# Side-chain swaps in a minibinder against a YbaB/EbfC family protein

The target is a YbaB/EbfC family DNA-binding protein from Buchananella hordeovulneris.

Target sequence: MNTDPFESLRAATSAHIAAWAEQAQEKARRDQELAARIQTLSAQVSSPCGQVHVTTNANGIPTNLQLEDEALRLAPAELAALILRTIQQAGVQVGQRVKELVTEAWGEEHPDARRTSAAVDAFLAGPTPQPEPTKPSGPRRPWDGPQVLRPRERRNHV

Starting minibinder sequence: SYEARIRRIERLLALMRRKGIPEEEIAAVQAVYDYLTAPGQQEPEFREIIEASEDLQELDRAVSRLYRLLA

Predicted complex (target, then binder):
Amino acid sequence: MNTDPFESLRAATSAHIAAWAEQAQEKARRDQELAARIQTLSAQVSSPCGQVHVTTNANGIPTNLQLEDEALRLAPAELAALILRTIQQAGVQVGQRVKELVTEAWGEEHPDARRTSAAVDAFLAGPTPQPEPTKPSGPRRPWDGPQVLRPRERRNHV
Amino acid sequence: SYEARIRRIERLLALMRRKGIPEEEIAAVQAVYDYLTAPGQQEPEFREIIEASEDLQELDRAVSRLYRLLA
Repeated sequence: MNTDPFESLRAATSAHIAAWAEQAQEKARRDQELAARIQTLSAQVSSPCGQVHVTTNANGIPTNLQLEDEALRLAPAELAALILRTIQQAGVQVGQRVKELVTEAWGEEHPDARRTSAAVDAFLAGPTPQPEPTKPSGPRRPWDGPQVLRPRERRNHV
Repeated sequence: SYEARIRRIERLLALMRRKGIPEEEIAAVQAVYDYLTAPGQQEPEFREIIEASEDLQELDRAVSRLYRLLA
């Protein structure tokens, strides 16, 4: 039977909608693959004199901290400040790498690239820890430091 | 708007089912609905950029055309 014009136009319109859906799902798959690549990023940064080494994951959270014997000769306040600065430097490096990947993959104007870049910028400028207590939300705050880097956790093993 | 688009697609799905349209054509429209209503697609920033997309405007025209053909 020859398909009547109504059925032909209906089927063509349905096929157009199906093609749109297929293209949208393929784009979502590619975006998911990029997100997975980003999640595997890490950075390792050393302090200028090589006394402190920090590794962070893709979210800028420290996953490893190594102290050389020379670091333990610093006063506790000096060592704590050096560790925090080194953590911040590792976070900056990872954050910049994330921005490079999303810009390369999606283009600067892509909604997910812009959302990711904004989140990185917010983290680097004054990260908000977990869902937080009301007090720490002041106008501008430095990074509060990861939960895993408390001064007492590094025992005096010199 | 995002919500108006979703409602139009829901109405189209209901009309297609009432008219006995072949299931594979209904599944195509259902796939669009599932994509647009997925959890990640509901964030306000994402929805605003999607609303401006030329690809989405073509979808709106195709949805409207199919509805008029069946109504």

All structures and binding effects described here are computed, and only experiments could confirm them.

## L56F+L59A+L66Y

In helix 4 of the binder, L56 and L59 rest against target W20, while L66 lies across target R10, T13 and I17. Predicted affinity for the L56F+L59A+L66Y mutant falls sharply, so the starting design remains the template for further swaps. The mutant has no reliable modelled pose. Two added rings and a shortened side chain may spoil the fit of this helix, but their effects cannot be separated.

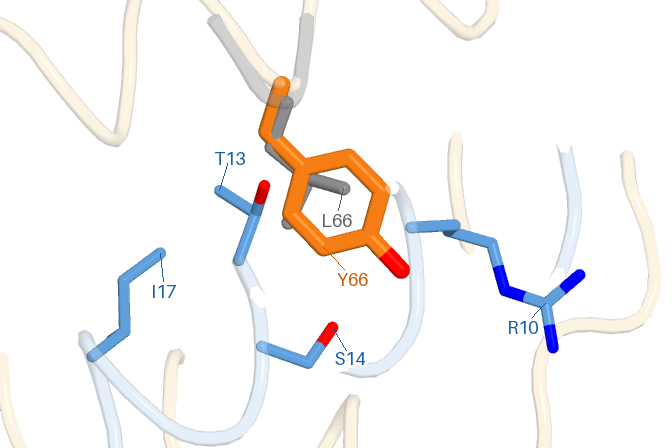
L66Y, overlaid on the template's pose near target R10, T13, S14 and I17, with the old side chain gray, the new one orange and target residues blue. Here and below, any dashes link polar atoms that lie close in one sampled model; only those that persist from model to model count as bonds in the text.

## L70Q

Binder L70, near the end of helix 4, leans on target R10. L70Q is predicted to make the binder far less potent than the template, and no convincing complex emerges. Arginine has a nonpolar stem beneath its charged tip, which leucine probably covers better than a polar amide can.

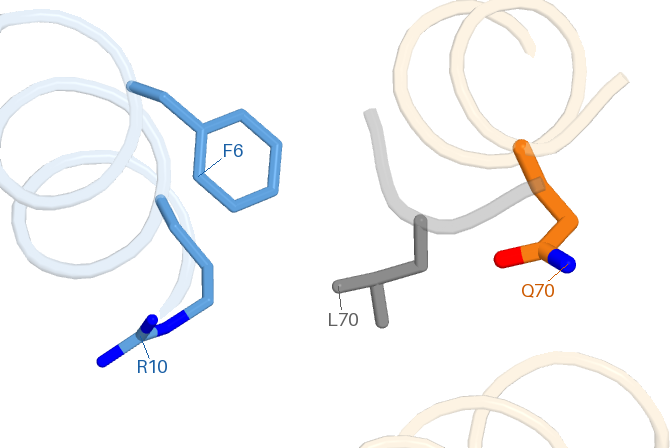
L70Q, overlaid on the template's pose near target F6 and R10.

## L36Y

Binder L36, in helix 2, only grazes target W20. Per the model, L36Y probably impairs recognition severely, and the binding position becomes uncertain. So light a contact does little to explain this, though tyrosine may crowd either the interface or the binder's own helices.

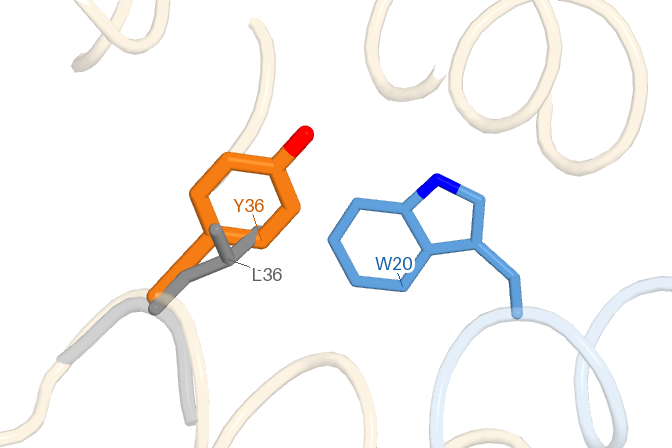
L36Y, overlaid on the template's pose near target W20.

## E45L

Binder E45, in helix 3, lies against target R115. Predicted affinity for the E45L mutant goes up, and it becomes the template.

The binder shifts, and L45 settles among target V98, V120, F123 and L124. Binder Y35 gains contact with target K27 and A28 and a hydrogen bond to D31, while binder I21, E25 and V29 give up some contact with target R10, S14 and I17. The likely benefit is burial of a hydrophobic patch where a charged glutamate would be costly to strip of water.

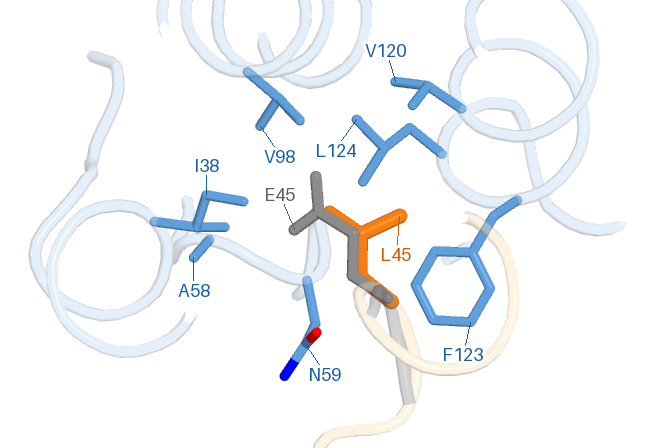
E45L, with the old binder overlaid on the new pose, near target V98, V120, F123 and L124.

## E43N+E54R

Binder E43, in a loop, touches target Q39. Binder E54, in helix 4, forms a salt bridge with target R115 and a backbone hydrogen bond to the like-charged D112. E43N+E54R is expected to leave the binder about as potent as the template, which stays in place.

N43 only brushes target Q39 and N59. R54 keeps the backbone bond but trades an unfavorable charge pairing with D112 for one with R115, losing the salt bridge. Binder G40 and Q41 gain hydrogen bonds to target Q32, so gains and losses may cancel.

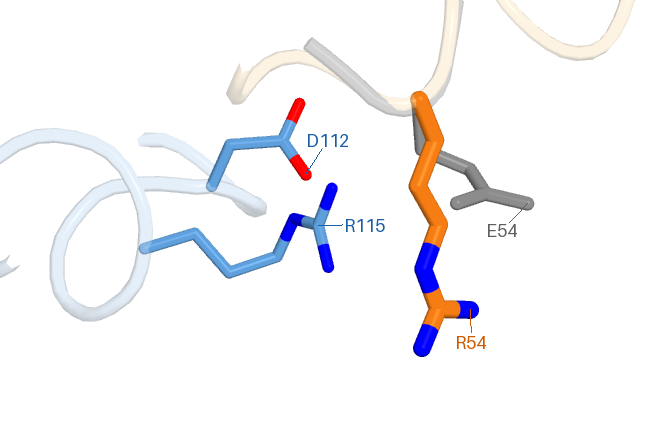
E54R beside target D112 and R115.

## E43N+Q57R

The template's E43 still touches target Q39, and its Q57, in helix 4, just reaches target R115. Per the model, E43N+Q57R probably enhances recognition, and both swaps enter the template.

N43 skims target I38, Q39 and N59, and R57 sits near the like-charged R115. Neither explains the gain. The hydrogen bonds from binder G40 and Q41 to target Q32 return, but they also appeared in the preceding mutant without a net benefit.

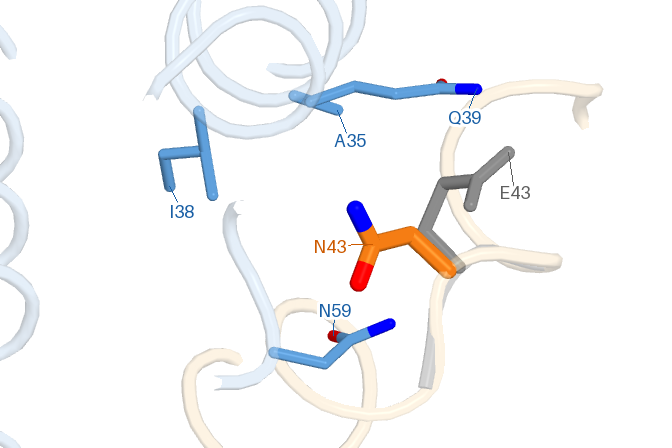
E43N beside target A35, I38, Q39 and N59.

## Y35A+S53K+R57K

Binder Y35 spans target W20, K27, A28 and D31 and hydrogen-bonds to D31. Binder S53, in a loop, grazes target D112, and R57 lies near target R115. Predicted affinity for the Y35A+S53K+R57K mutant drops steeply, and the template is kept.

A35 reaches only target A24, and K57 finds no steady partner. K53 forms a salt bridge with target D31 and meets W106 and D112, but binder hydrogen bonds to target Q32 and W20 disappear. Losing tyrosine's broad ring and hydroxyl is a plausible cause, though it is not tested alone.

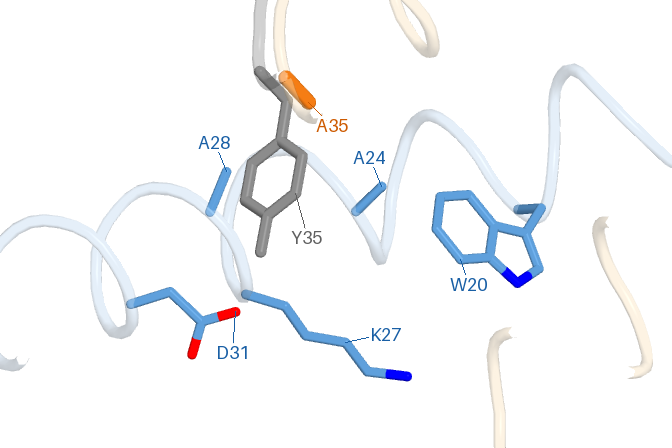
Y35A beside target W20, A24, K27, A28 and D31.

## L59A+V63L

In helix 4, binder L59 covers target I17 and W20, while V63 hardly reaches I17. In the prediction, L59A+V63L leaves the binder roughly as potent as the template, and the pair is not adopted.

A59 keeps W20 but releases I17, which the longer L63 now contacts. One side chain seems to fill in for the other a helical turn away. L59A, also present in the first mutant, is therefore tolerated in at least this setting.

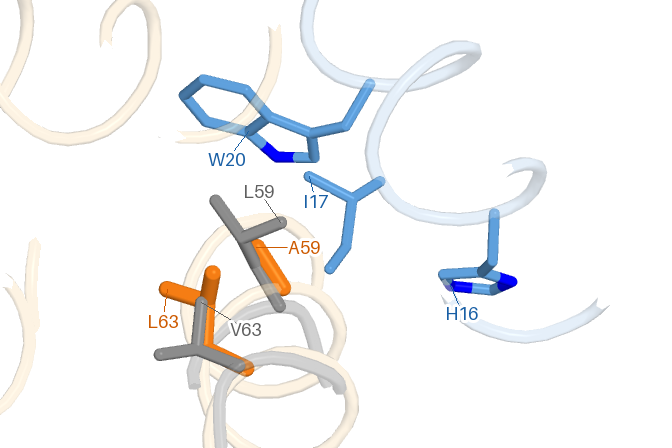
L59A+V63L beside target H16, I17 and W20.

## N43E+E51W+V63L

Binder N43 lightly touches target I38, Q39 and N59, E51 in helix 3 has no steady target partner, and V63 grazes target I17. Per the model, N43E+E51W+V63L probably improves recognition, and this mutant becomes the template.

The restored E43 lies against target Q39 and hydrogen-bonds to it. L63 meets target I17, this time alongside L59, and binder F46 gains target I38. W51 makes no lasting contact with the target. Fuller coverage of I17 and the new hydrogen bond may both help, but no single swap can take the credit.

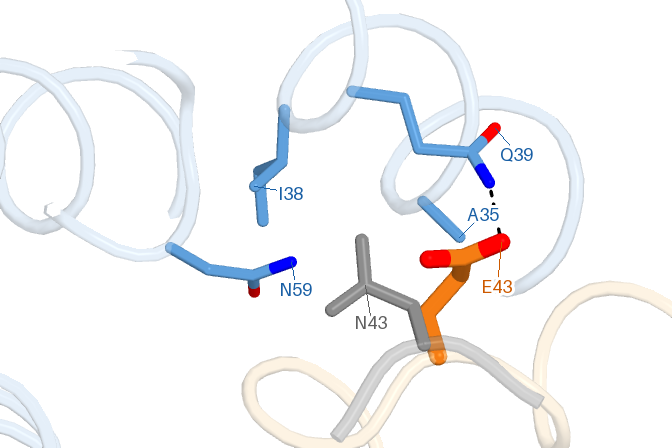
N43E beside target A35, I38, Q39 and N59.

## P44S+F46V

In helix 3, binder P44 sits against target F123, and F46 spreads over target D31, L34, A35 and I38. Predicted affinity for the P44S+F46V mutant is far below the template's, so neither swap is kept.

S44 still meets F123, but V46 retains only A35, and binder E43 and E48 lose contact with target Q39 and F123, respectively. Valine probably leaves too much surface uncovered, and removing proline may also loosen the start of the helix.

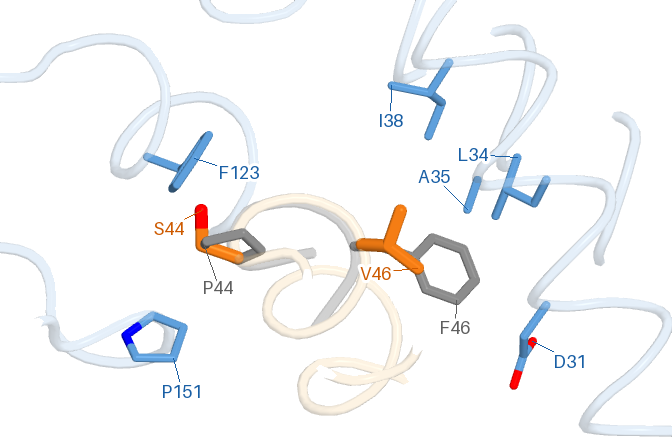
P44S+F46V near target D31, L34, A35, I38 and F123.

## E25W+R57Q+R65Q

Binder E25, in helix 2, forms a salt bridge with target R10 and a hydrogen bond to S14. Binder R57 is near target R115, and R65 in helix 4 lies along target L9 and T13. E25W+R57Q+R65Q is expected to render the binder much less potent, and the template stands.

W25 touches target S14 and A18 but replaces neither polar bond. Q57 grazes R115, and Q65 keeps only L9. The lost salt bridge is a reasonable suspect, although the other swaps may contribute.

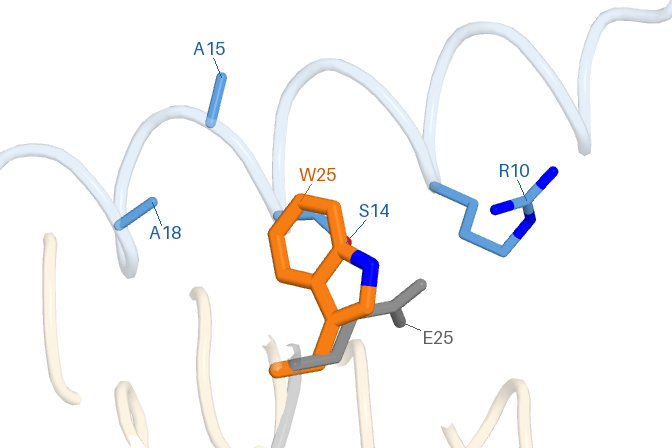
E25W beside target R10, S14, A15 and A18.

## A31M+F46M+L59F

Binder A31, in helix 2, skims target A21 and A24. Binder F46 covers target D31, L34, A35 and I38, and L59 covers target I17 and W20. Per the model, A31M+F46M+L59F probably impairs recognition, leaving the template unchanged.

M31 makes fuller contact with A21 and F59 keeps leucine's partners, but M46 loses I38 and binder I50 loses target W106. Flexible methionine may be an incomplete substitute for the ring at 46, though the swap is not isolated.

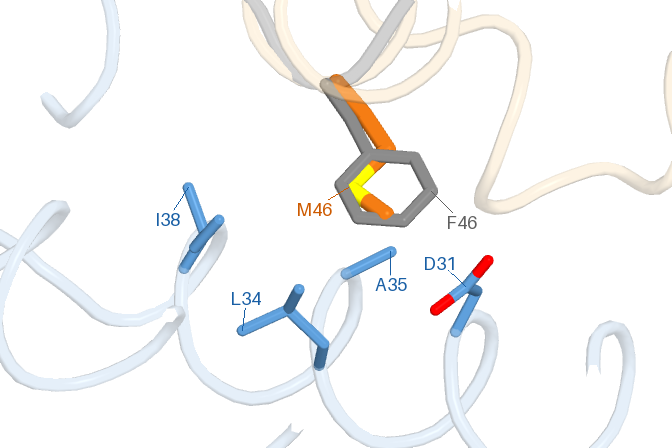
F46M beside target D31, L34, A35 and I38.

## I49E+R65K

Binder I49, in helix 3, nestles among target V102, W106, T116 and V120, while R65 lies along target L9 and T13. Predicted affinity for the I49E+R65K mutant goes down markedly, and both swaps are discarded.

K65 keeps arginine's partners, but E49 merely brushes target R115. The binder shifts, and its Y35 loses target K27 and D31. The likeliest explanation is that a carboxylate cannot occupy the largely nonpolar site that holds isoleucine.

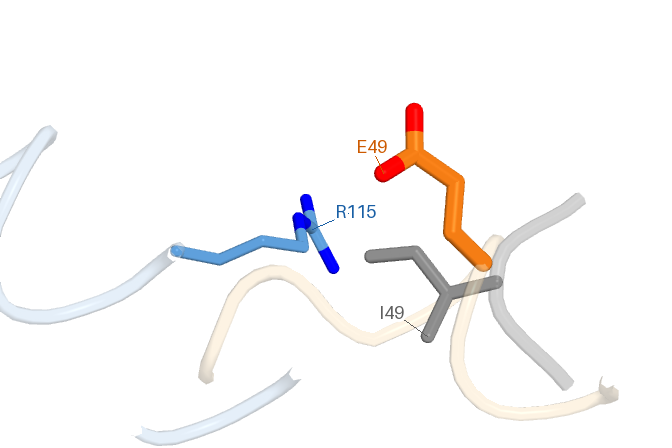
I49E, with the old binder overlaid on the new pose, near target R115.

## L45N

Binder L45 sits against target V98, V120 and F123. L45N is predicted to leave the binder far less potent than the template, so leucine stays.

N45 has no steady target contact. The binder shifts, losing its Y35 contacts with target K27 and D31 and regaining some with target R10 and S14, much like a reversal of E45L. Asparagine is close to leucine in size, which suggests that this site needs nonpolar character.

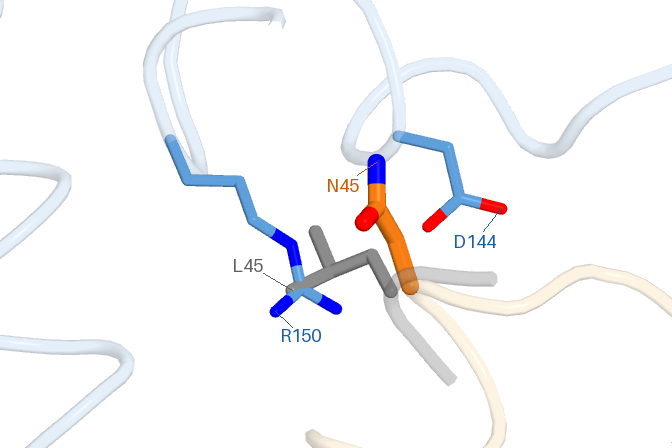
L45N, with the old binder overlaid on the new pose, near target D144 and R150.

## A28I+L45Y

Binder A28, in helix 2, meets target A18, and L45 occupies the patch formed by target V98, V120 and F123. Per the model, A28I+L45Y probably does serious harm to recognition, and the template is retained. No dependable pose is found. Both swaps add bulk at existing contacts, so either could push the surfaces apart.

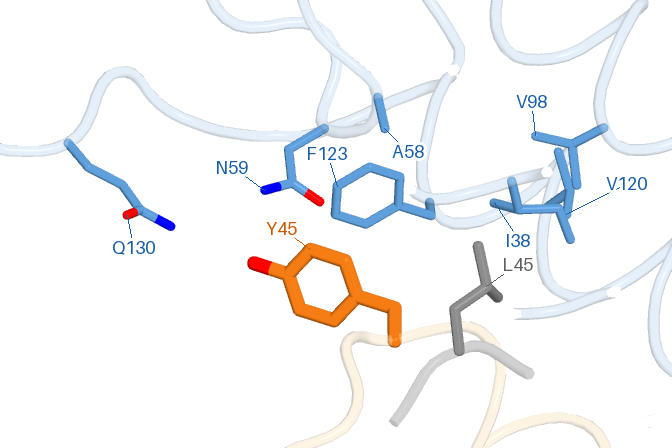
L45Y near target I38, V98, V120 and F123.

## V29A+P39F+P44E

Binder V29 in helix 2 grazes target I17, P39 in a loop grazes target Q32, and P44 rests against target F123. Predicted affinity for the V29A+P39F+P44E mutant falls a long way, and the template holds.

A29 and E44 keep their predecessors' partners, and F39 extends over target A28, D31 and Q32. However, binder E25 loses its hydrogen bond to target S14, and binder Y35 and E48 lose contact with target D31 and F123, respectively. These changes hardly account for so large a drop, and removing both prolines may cost the backbone useful rigidity.

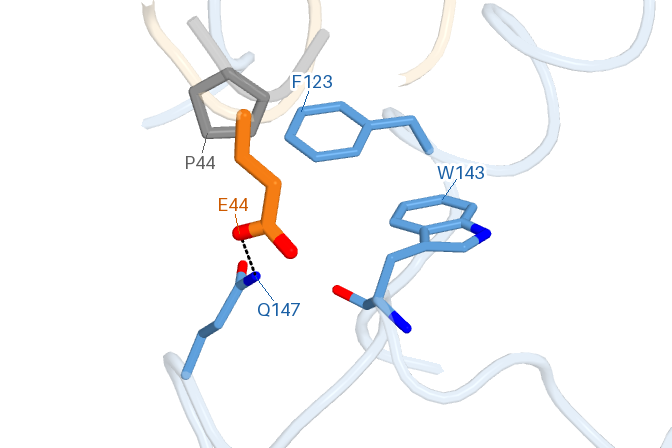
P44E near target F123, W143 and Q147.

## The resulting design

The best design overall is the template produced by N43E+E51W+V63L. It differs from the start by E45L+E51W+Q57R+V63L, with position 43 back at glutamate. Its predicted binding is far better than the starting design's, and its interface is modelled with confidence.

Final sequence: SYEARIRRIERLLALMRRKGIPEEEIAAVQAVYDYLTAPGQQEPLFREIIWASEDLRELDRALSRLYRLLA

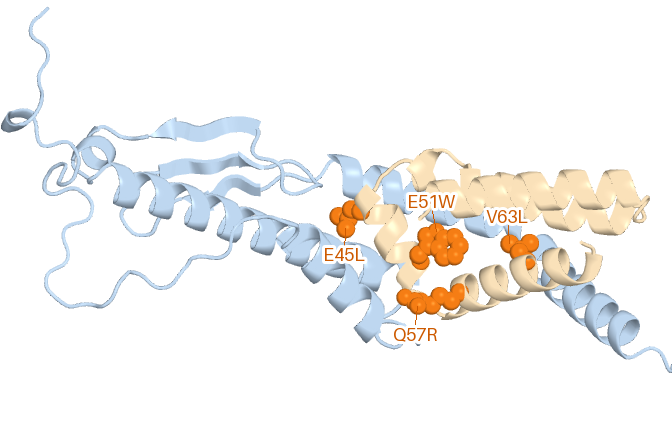
The whole final complex, with the target pale blue, the binder pale orange and side chains that differ from the start as orange spheres.

## What this target wants from a binder

The predictions favor a hydrophobic face on binder helix 3. The clearest evidence is at 45, where leucine against target V98, V120 and F123 outperforms both glutamate and asparagine. Combined swaps also point to isoleucine at 49 for target V102 and W106, and phenylalanine at 46 for target L34 and I38.

Along helix 4, the favored design lays leucines at 56, 59, 63, 66, 69 and 70 over target W20, I17, R10 and L9, with 70 supported by a single swap. Polar groups appear useful where they have specific partners: binder E25 with target R10 and S14, Y35 with target D31, and E43 with target Q39. The contacts do not establish a benefit for binder W51 or R57.

The predictions argue against polar side chains at binder 45, 49 and 70, and against tyrosine at 36. Less directly, they discourage shrinking Y35 or F46, enlarging A28 and L45 together, and replacing P44.